Biochemist: The site includes a tryptophan on a strand of the target, an actinomycete C1 family peptidase. The binder is an antibody Fv, numbered sequentially along each chain.

Target: MKHDGVEDPLEEALAQLRPVILVVEVTDQFHWPNGDGIVAVPDVRATVGGYHAVTCVGAANHPVHGRLLLIKNSWGTEWGLGGYCWLPVDYLEGFAVQAAIIDVVSES

Starting design: VH: EVQLQQSGPELVKPGASVKMSCKASGYTFKFDFAHWVKQKPGQGLEWIGYIVMGLDVAKYNEKFKGKATLTSDKSSSTAYMELSSLTSEDSAVYYCARGFSMEYWGQGTLVTVSA VL: DIVMTQSPATLSVTPGDRVSLSCRASQSVSDYVHWYRQKSHESPRLLIKYASHSSSGIPSRFSGSGSGSDFTLSINSVEPEDVGVYYCQNSNYIPYTFGSGTKLEIK

Folding the sequences together gives this model.
Amino acid sequence: MKHDGVEDPLEEALAQLRPVILVVEVTDQFHWPNGDGIVAVPDVRATVGGYHAVTCVGAANHPVHGRLLLIKNSWGTEWGLGGYCWLPVDYLEGFAVQAAIIDVVSES
Amino acid sequence: EVQLQQSGPELVKPGASVKMSCKASGYTFKFDFAHWVKQKPGQGLEWIGYIVMGLDVAKYNEKFKGKATLTSDKSSSTAYMELSSLTSEDSAVYYCARGFSMEYWGQGTLVTVSA
Amino acid sequence: DIVMTQSPATLSVTPGDRVSLSCRASQSVSDYVHWYRQKSHESPRLLIKYASHSSSGIPSRFSGSGSGSDFTLSINSVEPEDVGVYYCQNSNYIPYTFGSGTKLEIK
Repeated sequence: MKHDGVEDPLEEALAQLRPVILVVEVTDQFHWPNGDGIVAVPDVRATVGGYHAVTCVGAANHPVHGRLLLIKNSWGTEWGLGGYCWLPVDYLEGFAVQAAIIDVVSES
Repeated sequence: EVQLQQSGPELVKPGASVKMSCKASGYTFKFDFAHWVKQKPGQGLEWIGYIVMGLDVAKYNEKFKGKATLTSDKSSSTAYMELSSLTSEDSAVYYCARGFSMEYWGQGTLVTVSA
Repeated sequence: DIVMTQSPATLSVTPGDRVSLSCRASQSVSDYVHWYRQKSHESPRLLIKYASHSSSGIPSRFSGSGSGSDFTLSINSVEPEDVGVYYCQNSNYIPYTFGSGTKLEIK
């Protein structure tokens, strides 16, 4: 399921093994991923909790929650799945403000 | 389609360790949960933990930290569990299950700890 | 840890009966509750995921409802093959926890 067009460039970058930086709004749900590491999509926008940059490094399909993005966070290994979480694409519709593809430029 | 094959039964002495396996066939998921569940004879189900294959990340029930160690080999689609310092309380059937909501189950591995 | 309390402990029924199995969580687990059936000498089998979603290949007589802390598995017409132990399970919080089970048997 695609929303607002951000998903297509993101999926293309992941297929090319290029991580994507996402700037997302931090919500209570983001602070406390569920037991399987999935961040719930809030029903309504609450008080803005600030913005945080994270790295998208993969994706998977979930039978109920749809397309999930694998997110590497910087809050230590006790958060989420050893520092990772599954972020529904629907979270991006309401709570993501920016995406950028990380290009690694190396000296050959 | 997806089939989980667990390693065979183990008869061991107290204090020993065992390592059991759970191999999936028909598997197409890049990242998958491999859960381990304990069931003592005539008793209910107890979740030990999971490992996310492809990430090398495991989560444990606190009761099993130090008892169980979860590892995996993505290339063979095989999850492993090692139980250490075995006692009679560890005698049980150990199931592996795969998927976010444990959609697929292995046949179980019987571990008997006998002096 | 979330305690999943199942009732009744045993149900004795006649084929064709409609039955309901109860599962109560000690605190809200949202809809992160799953139901399994374990027949004698078999592995558990997932019936219902996320409170109300049928797993692949599960007969339509099985349905689930509830959210938060109170959940129900319903069988609208029990068949002899439904004998076994039914477990509910929390996956909203680590550790995942199972209820103590409801044994379904045929009179």

How do they meet?

Structural biologist: That tryptophan, W86, joins L68, L70 and Y84 in a hydrophobic patch covered by heavy-chain loops. Light-chain loops meet the target's H62 to H65, and both chains reach its N34 to D36. I mark binder residues heavy or light; all others are the target's. Every structure and outcome here is computed, with no experiment behind it.

Biochemist: I'm tempted to drop heavy L55->F from the panel. Would I miss a better binder?

Structural biologist: No, predicted binding falls sharply. The leucine, in CDR-H2, rests against the target's L70 and Y84, while the mutant has no reliable placement. Phenylalanine is hydrophobic too, so its larger, rigid ring may be the problem.

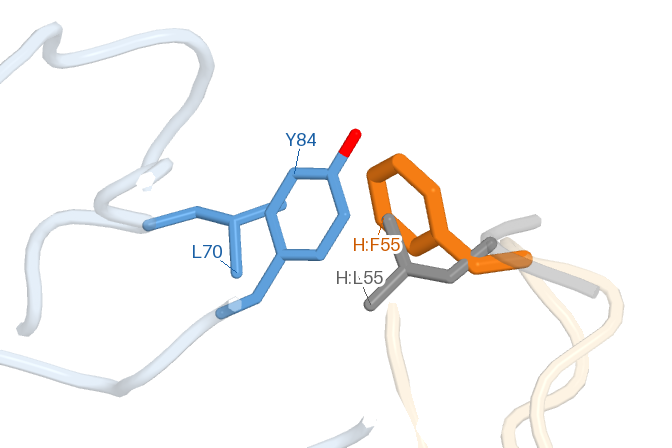
Heavy L55->F near target L70 and Y84, with the old side chain gray, the new one orange and target residues blue. Throughout, dashed lines are the polar contacts of just the one model drawn; the description keeps to bonds found in a majority of the models.

Biochemist: Claim: heavy V57->A with light Y50->P beats the incumbent, our starting design. Agree?

Structural biologist: Disagree; it is predicted to bind far worse. Heavy V57 touches L81, and light Y50, in CDR-L2, hydrogen-bonds to D36 and H62 while lying against H62 and V64. Alanine shortens the reach, and proline lacks both ring and hydroxyl of tyrosine. The mutant's pose is uncertain, and either change could be responsible.

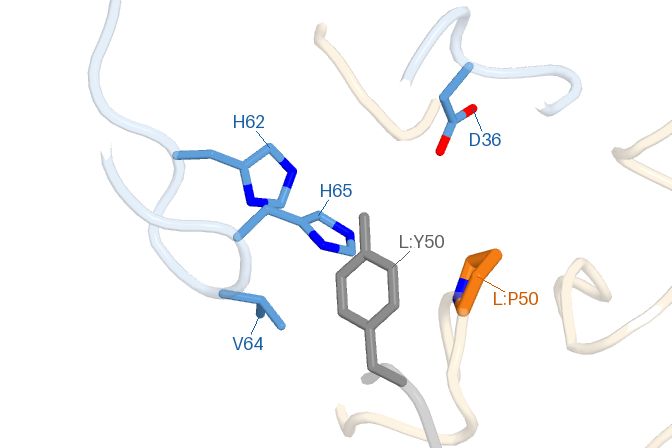
Light Y50->P with target D36, H62, V64 and H65.

Biochemist: How would heavy Y50->H with light Y50->R alter engagement?

Structural biologist: Modelled engagement weakens greatly, leaving no trustworthy pose. Heavy Y50, in CDR-H2, hydrogen-bonds to the G35 backbone and touches L81; histidine may be too short for that. Arginine could in principle pair with D36, but it gives up light Y50's aromatic face. I can't separate the two effects.

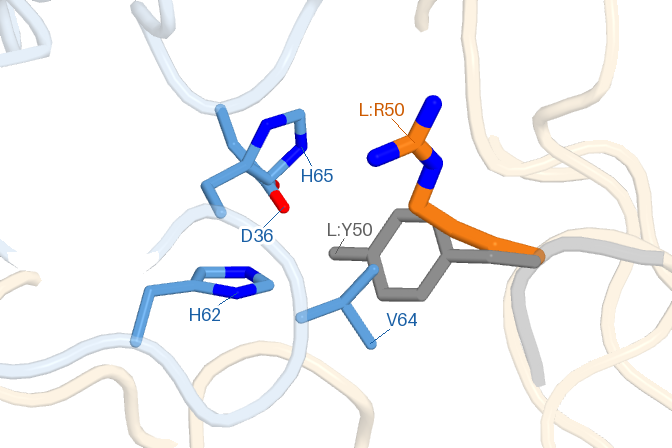
Light Y50->R with target D36, H62, V64 and H65.

Biochemist: Describe the affinity shift from light Y93->N with light I94->E.

Structural biologist: Predicted affinity drops steeply. Both sit in CDR-L3, where light Y93 only grazes G35 and light I94 lies against it. The mutant doesn't settle convincingly. A glutamate near the acidic D36 might be unwelcome, though the asparagine could matter too.

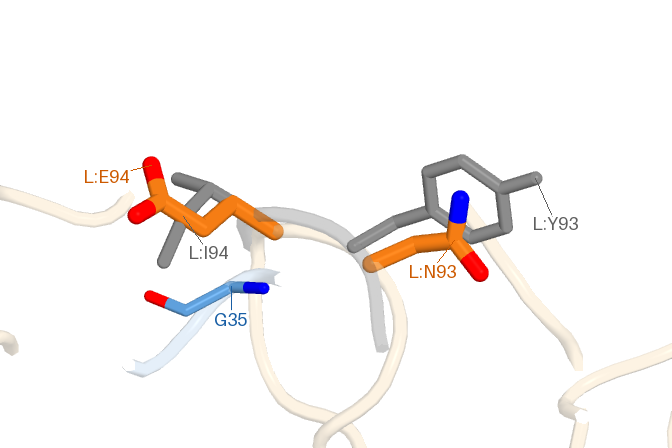
Light I94->E and light Y93->N beside target G35.

Biochemist: Would skipping heavy L55->Y with light Y32->K cost me a better binder?

Structural biologist: No, expected binding is much poorer, with no dependable pose. Light Y32, in CDR-L1, contacts and hydrogen-bonds to N34 and H65, which a flexible lysine may not reproduce. Another ring at heavy 55 echoes the phenylalanine result, but neither change is isolated here.

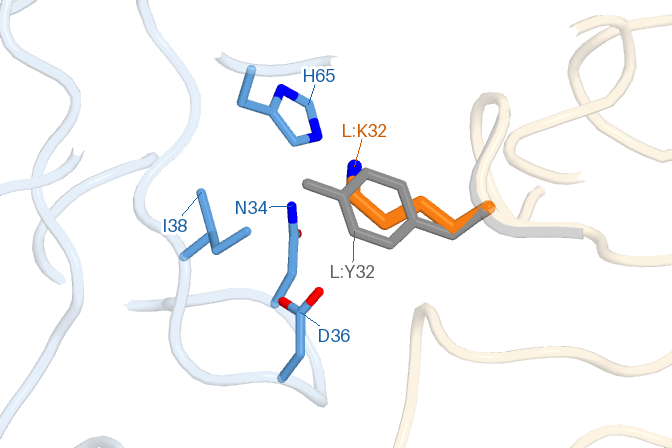
Light Y32->K, laid onto the earlier design's pose, with target N34, D36, I38 and H65.

Biochemist: Claim: light H53->V improves on the incumbent.

Structural biologist: Disagree; it is predicted to bind worse. The CDR-L2 histidine leans on V64. Valine sounds a natural partner for valine, but the mutant's placement is too uncertain for contacts to explain the loss.

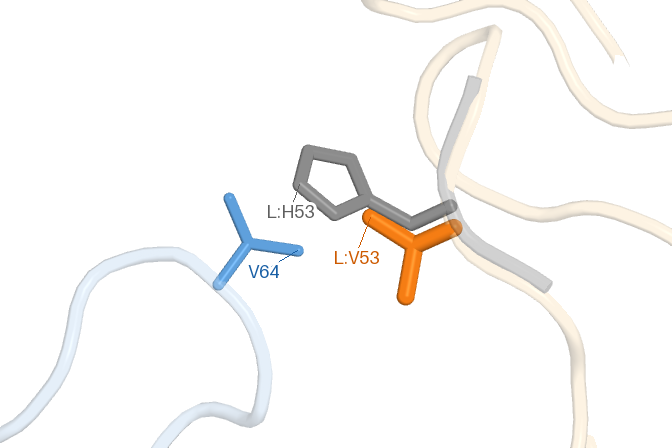
Light H53->V beside target V64.

Biochemist: What does heavy F31->Y do to engagement?

Structural biologist: It strengthens predicted engagement, and this mutant becomes the incumbent. The CDR-H1 ring still covers L70 and W86, and light Y50 now also touches H65. The added hydroxyl shows no hydrogen bond to the target, so the contacts don't fully explain the gain.

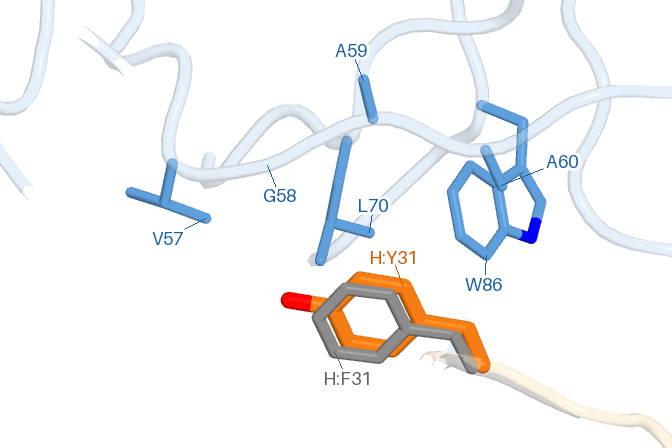
Heavy F31->Y with target A59, A60, L70 and W86.

Biochemist: Describe the effect of heavy Y31->D on affinity.

Structural biologist: Predicted affinity falls. Aspartate leaves L70 and W86 and merely brushes A60. Heavy F33 picks up L81, but light K49 loses V64, and light Y50 loses H65 and its bond to D36. I infer that this hydrophobic patch prefers a ring to a short, charged group.

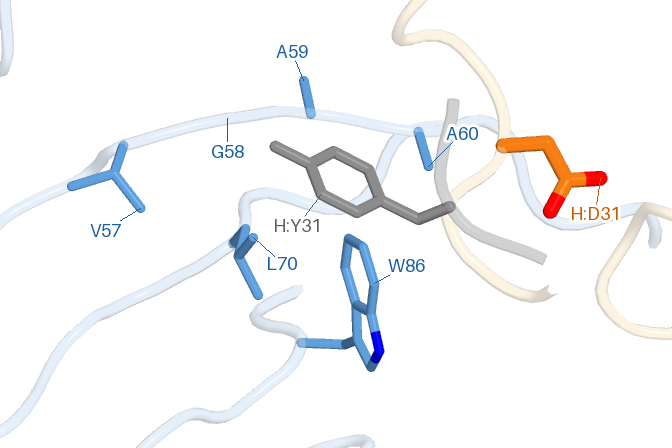
Heavy Y31->D with target A59, A60, L70 and W86.

Biochemist: If I leave out heavy F100->I, am I missing a better binder?

Structural biologist: No, computed binding declines. This CDR-H3 phenylalanine nestles among I38, H62, L68 and W86. Isoleucine keeps H62 and meets D36 but loses the hydrophobic partners, probably for lack of reach. A new backbone hydrogen bond from light S91 to G35 doesn't compensate.

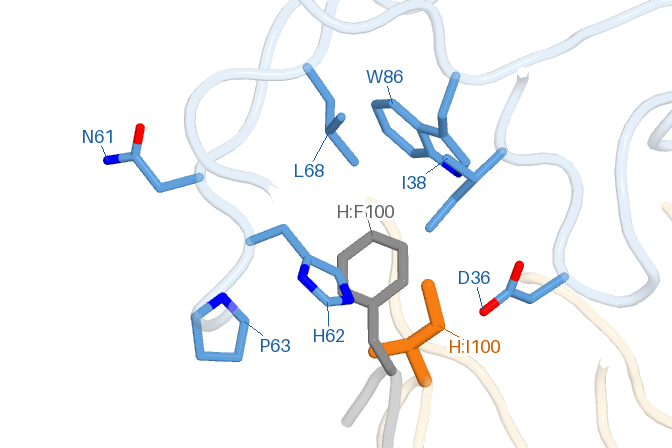
Heavy F100->I with target D36, I38, H62, L68 and W86.

Biochemist: Claim: heavy F33->Y is a better binder than the incumbent.

Structural biologist: Agree, it is predicted to bind far better, and it takes over as incumbent. Phenylalanine at this CDR-H1 position simply rests against D36. Tyrosine keeps that contact and hydrogen-bonds to the D36 backbone and to W86. A hydroxyl can both donate and accept, so it plausibly ties the target's loop and strand to one well-placed ring.

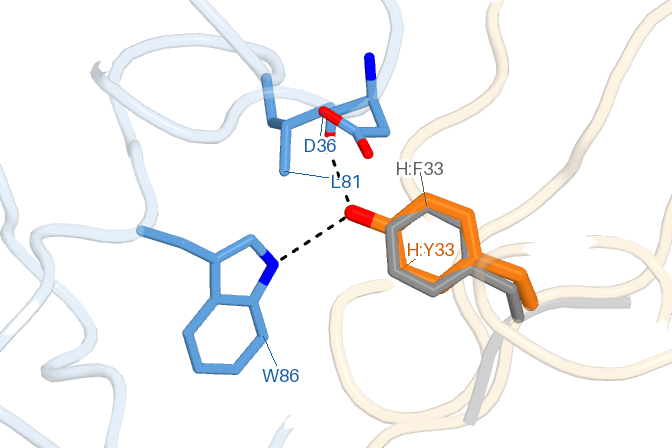
Heavy F33->Y with target D36, L81 and W86.

Biochemist: How would heavy V57->I affect engagement?

Structural biologist: Modelled engagement stays about the same, so we keep valine. The longer CDR-H2 side chain extends from L81 to G82 and Y84, and heavy V52 also reaches L81. There seems to be room here, but extra contact brings no clear reward.

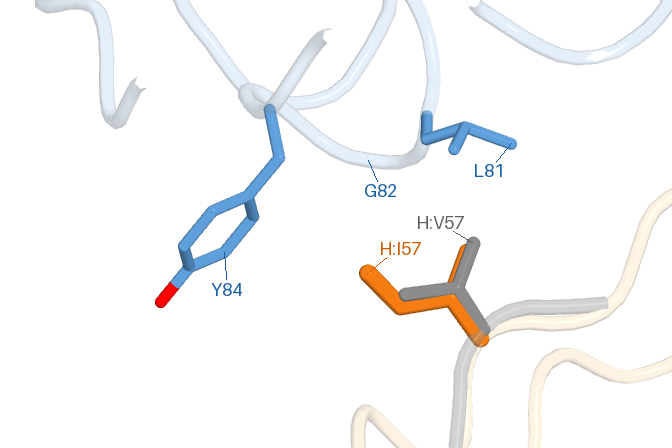
Heavy V57->I with target L81, G82 and Y84.

Biochemist: Describe what heavy F100->L does to affinity.

Structural biologist: Predicted affinity falls a long way. Like isoleucine, leucine touches D36 and H62 and forfeits I38, L68 and W86; heavy K59 also slips off L81. With both aliphatic replacements losing the same partners, this pocket appears to need the length and flat face of a ring.

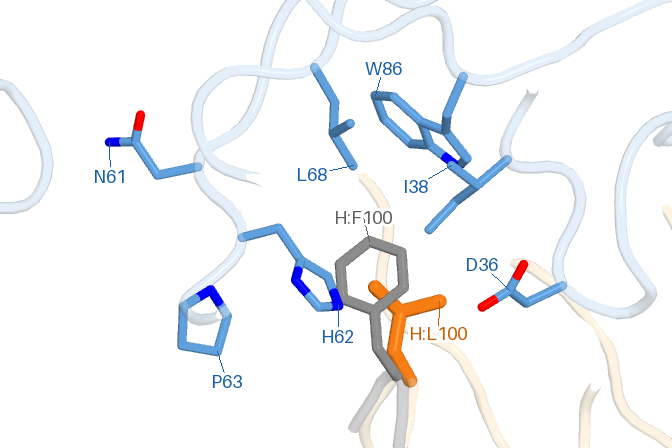
Heavy F100->L with target D36, I38, H62, L68 and W86.

Biochemist: I'm tempted to drop light K49->I. Would that mean missing a better binder?

Structural biologist: No, it is expected to bind about equally, and the incumbent stays. This framework lysine touches V64 in the incumbent, and so does isoleucine. Heavy F100 gains A60 while light Y32 stops lying against H65. The positive charge looks dispensable.

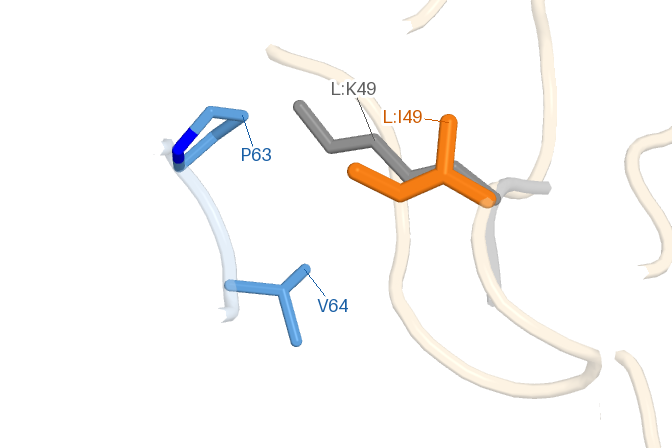
Light K49->I beside target P63 and V64.

Biochemist: Claim: heavy Y50->L outdoes the incumbent.

Structural biologist: Disagree; predicted binding is far worse. The tyrosine hydrogen-bonds to the G35 backbone and lies against D36 and L81, whereas leucine makes no lasting target contact. Neighbours shift, with heavy Y33 taking up L81 and heavy V57 trading it for Y84. Spanning this gap probably takes both ring and hydroxyl.

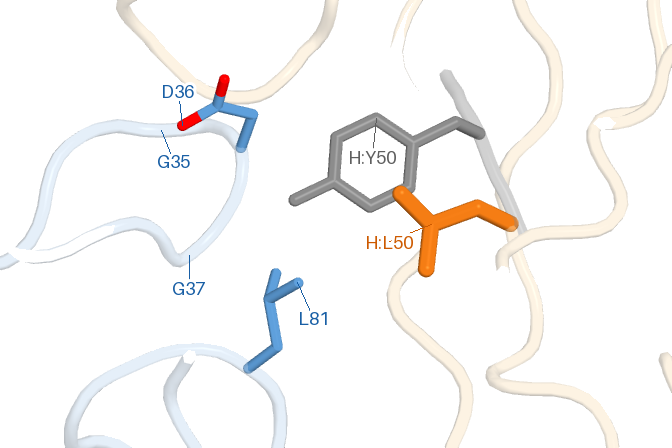
Heavy Y50->L with target G35, D36, G37 and L81.

Biochemist: How would light K49->M with light N92->L alter engagement?

Structural biologist: Predicted engagement strengthens, making this the incumbent. Methionine touches P63 as well as V64, a nonpolar pair suited to its flexible, uncharged chain. In CDR-L3, leucine keeps the backbone-to-backbone hydrogen bond with G35, which needs no particular side chain, and adds contact with N34. Heavy V52 gains L81 and heavy F100 gains A60, while light Y32 and light Y96 lose their packing with H65 and G35, respectively. Neither change appears alone, so I can't divide the credit.

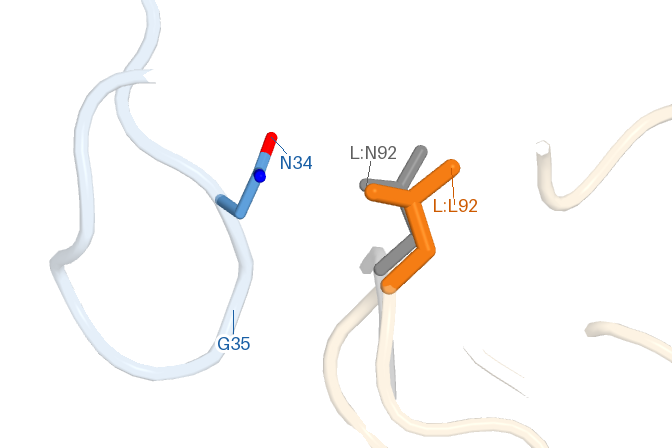
Light N92->L beside target N34 and G35.

Biochemist: Which design is best overall?

Structural biologist: That one, carrying heavy F31->Y, heavy F33->Y, light K49->M and light N92->L. It is predicted to bind far better than the start, with a confidently modelled interface.

Final design: VH: EVQLQQSGPELVKPGASVKMSCKASGYTFKYDYAHWVKQKPGQGLEWIGYIVMGLDVAKYNEKFKGKATLTSDKSSSTAYMELSSLTSEDSAVYYCARGFSMEYWGQGTLVTVSA VL: DIVMTQSPATLSVTPGDRVSLSCRASQSVSDYVHWYRQKSHESPRLLIMYASHSSSGIPSRFSGSGSGSDFTLSINSVEPEDVGVYYCQNSLYIPYTFGSGTKLEIK

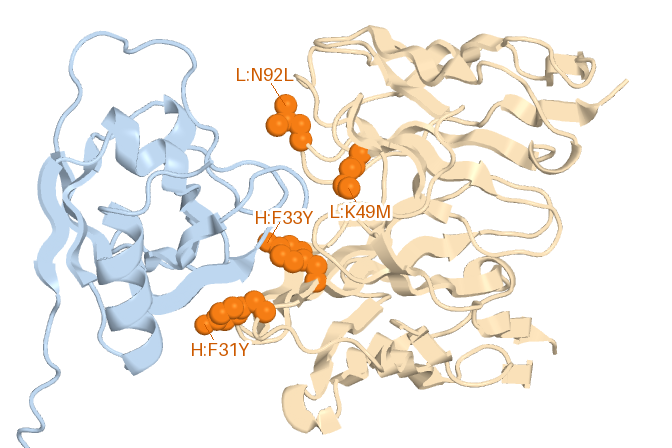
The final complex, with the target pale blue, the binder pale orange and side chains that differ from the start as orange spheres.

Biochemist: So what does this target want from a binder?

Structural biologist: The predictions favor aromatic rings around W86: tyrosine at heavy 31, over L70, and phenylalanine at heavy 100, reaching I38 and L68. They favor tyrosines at heavy 33 and heavy 50, whose hydroxyls bond to the backbone of the G35 and D36 loop. Light Y32 and light Y50 also supply hydrogen bonds and look worth keeping, though they are only replaced in paired changes.

At the edges, they favor leucine at heavy 55, histidine at light 53, and methionine at light 49 together with leucine at light 92. Heavy 57 accepts valine or isoleucine. They argue against a ring at heavy 55, aspartate at heavy 31, and aliphatic substitutes at heavy 50 or heavy 100, where being hydrophobic is not enough.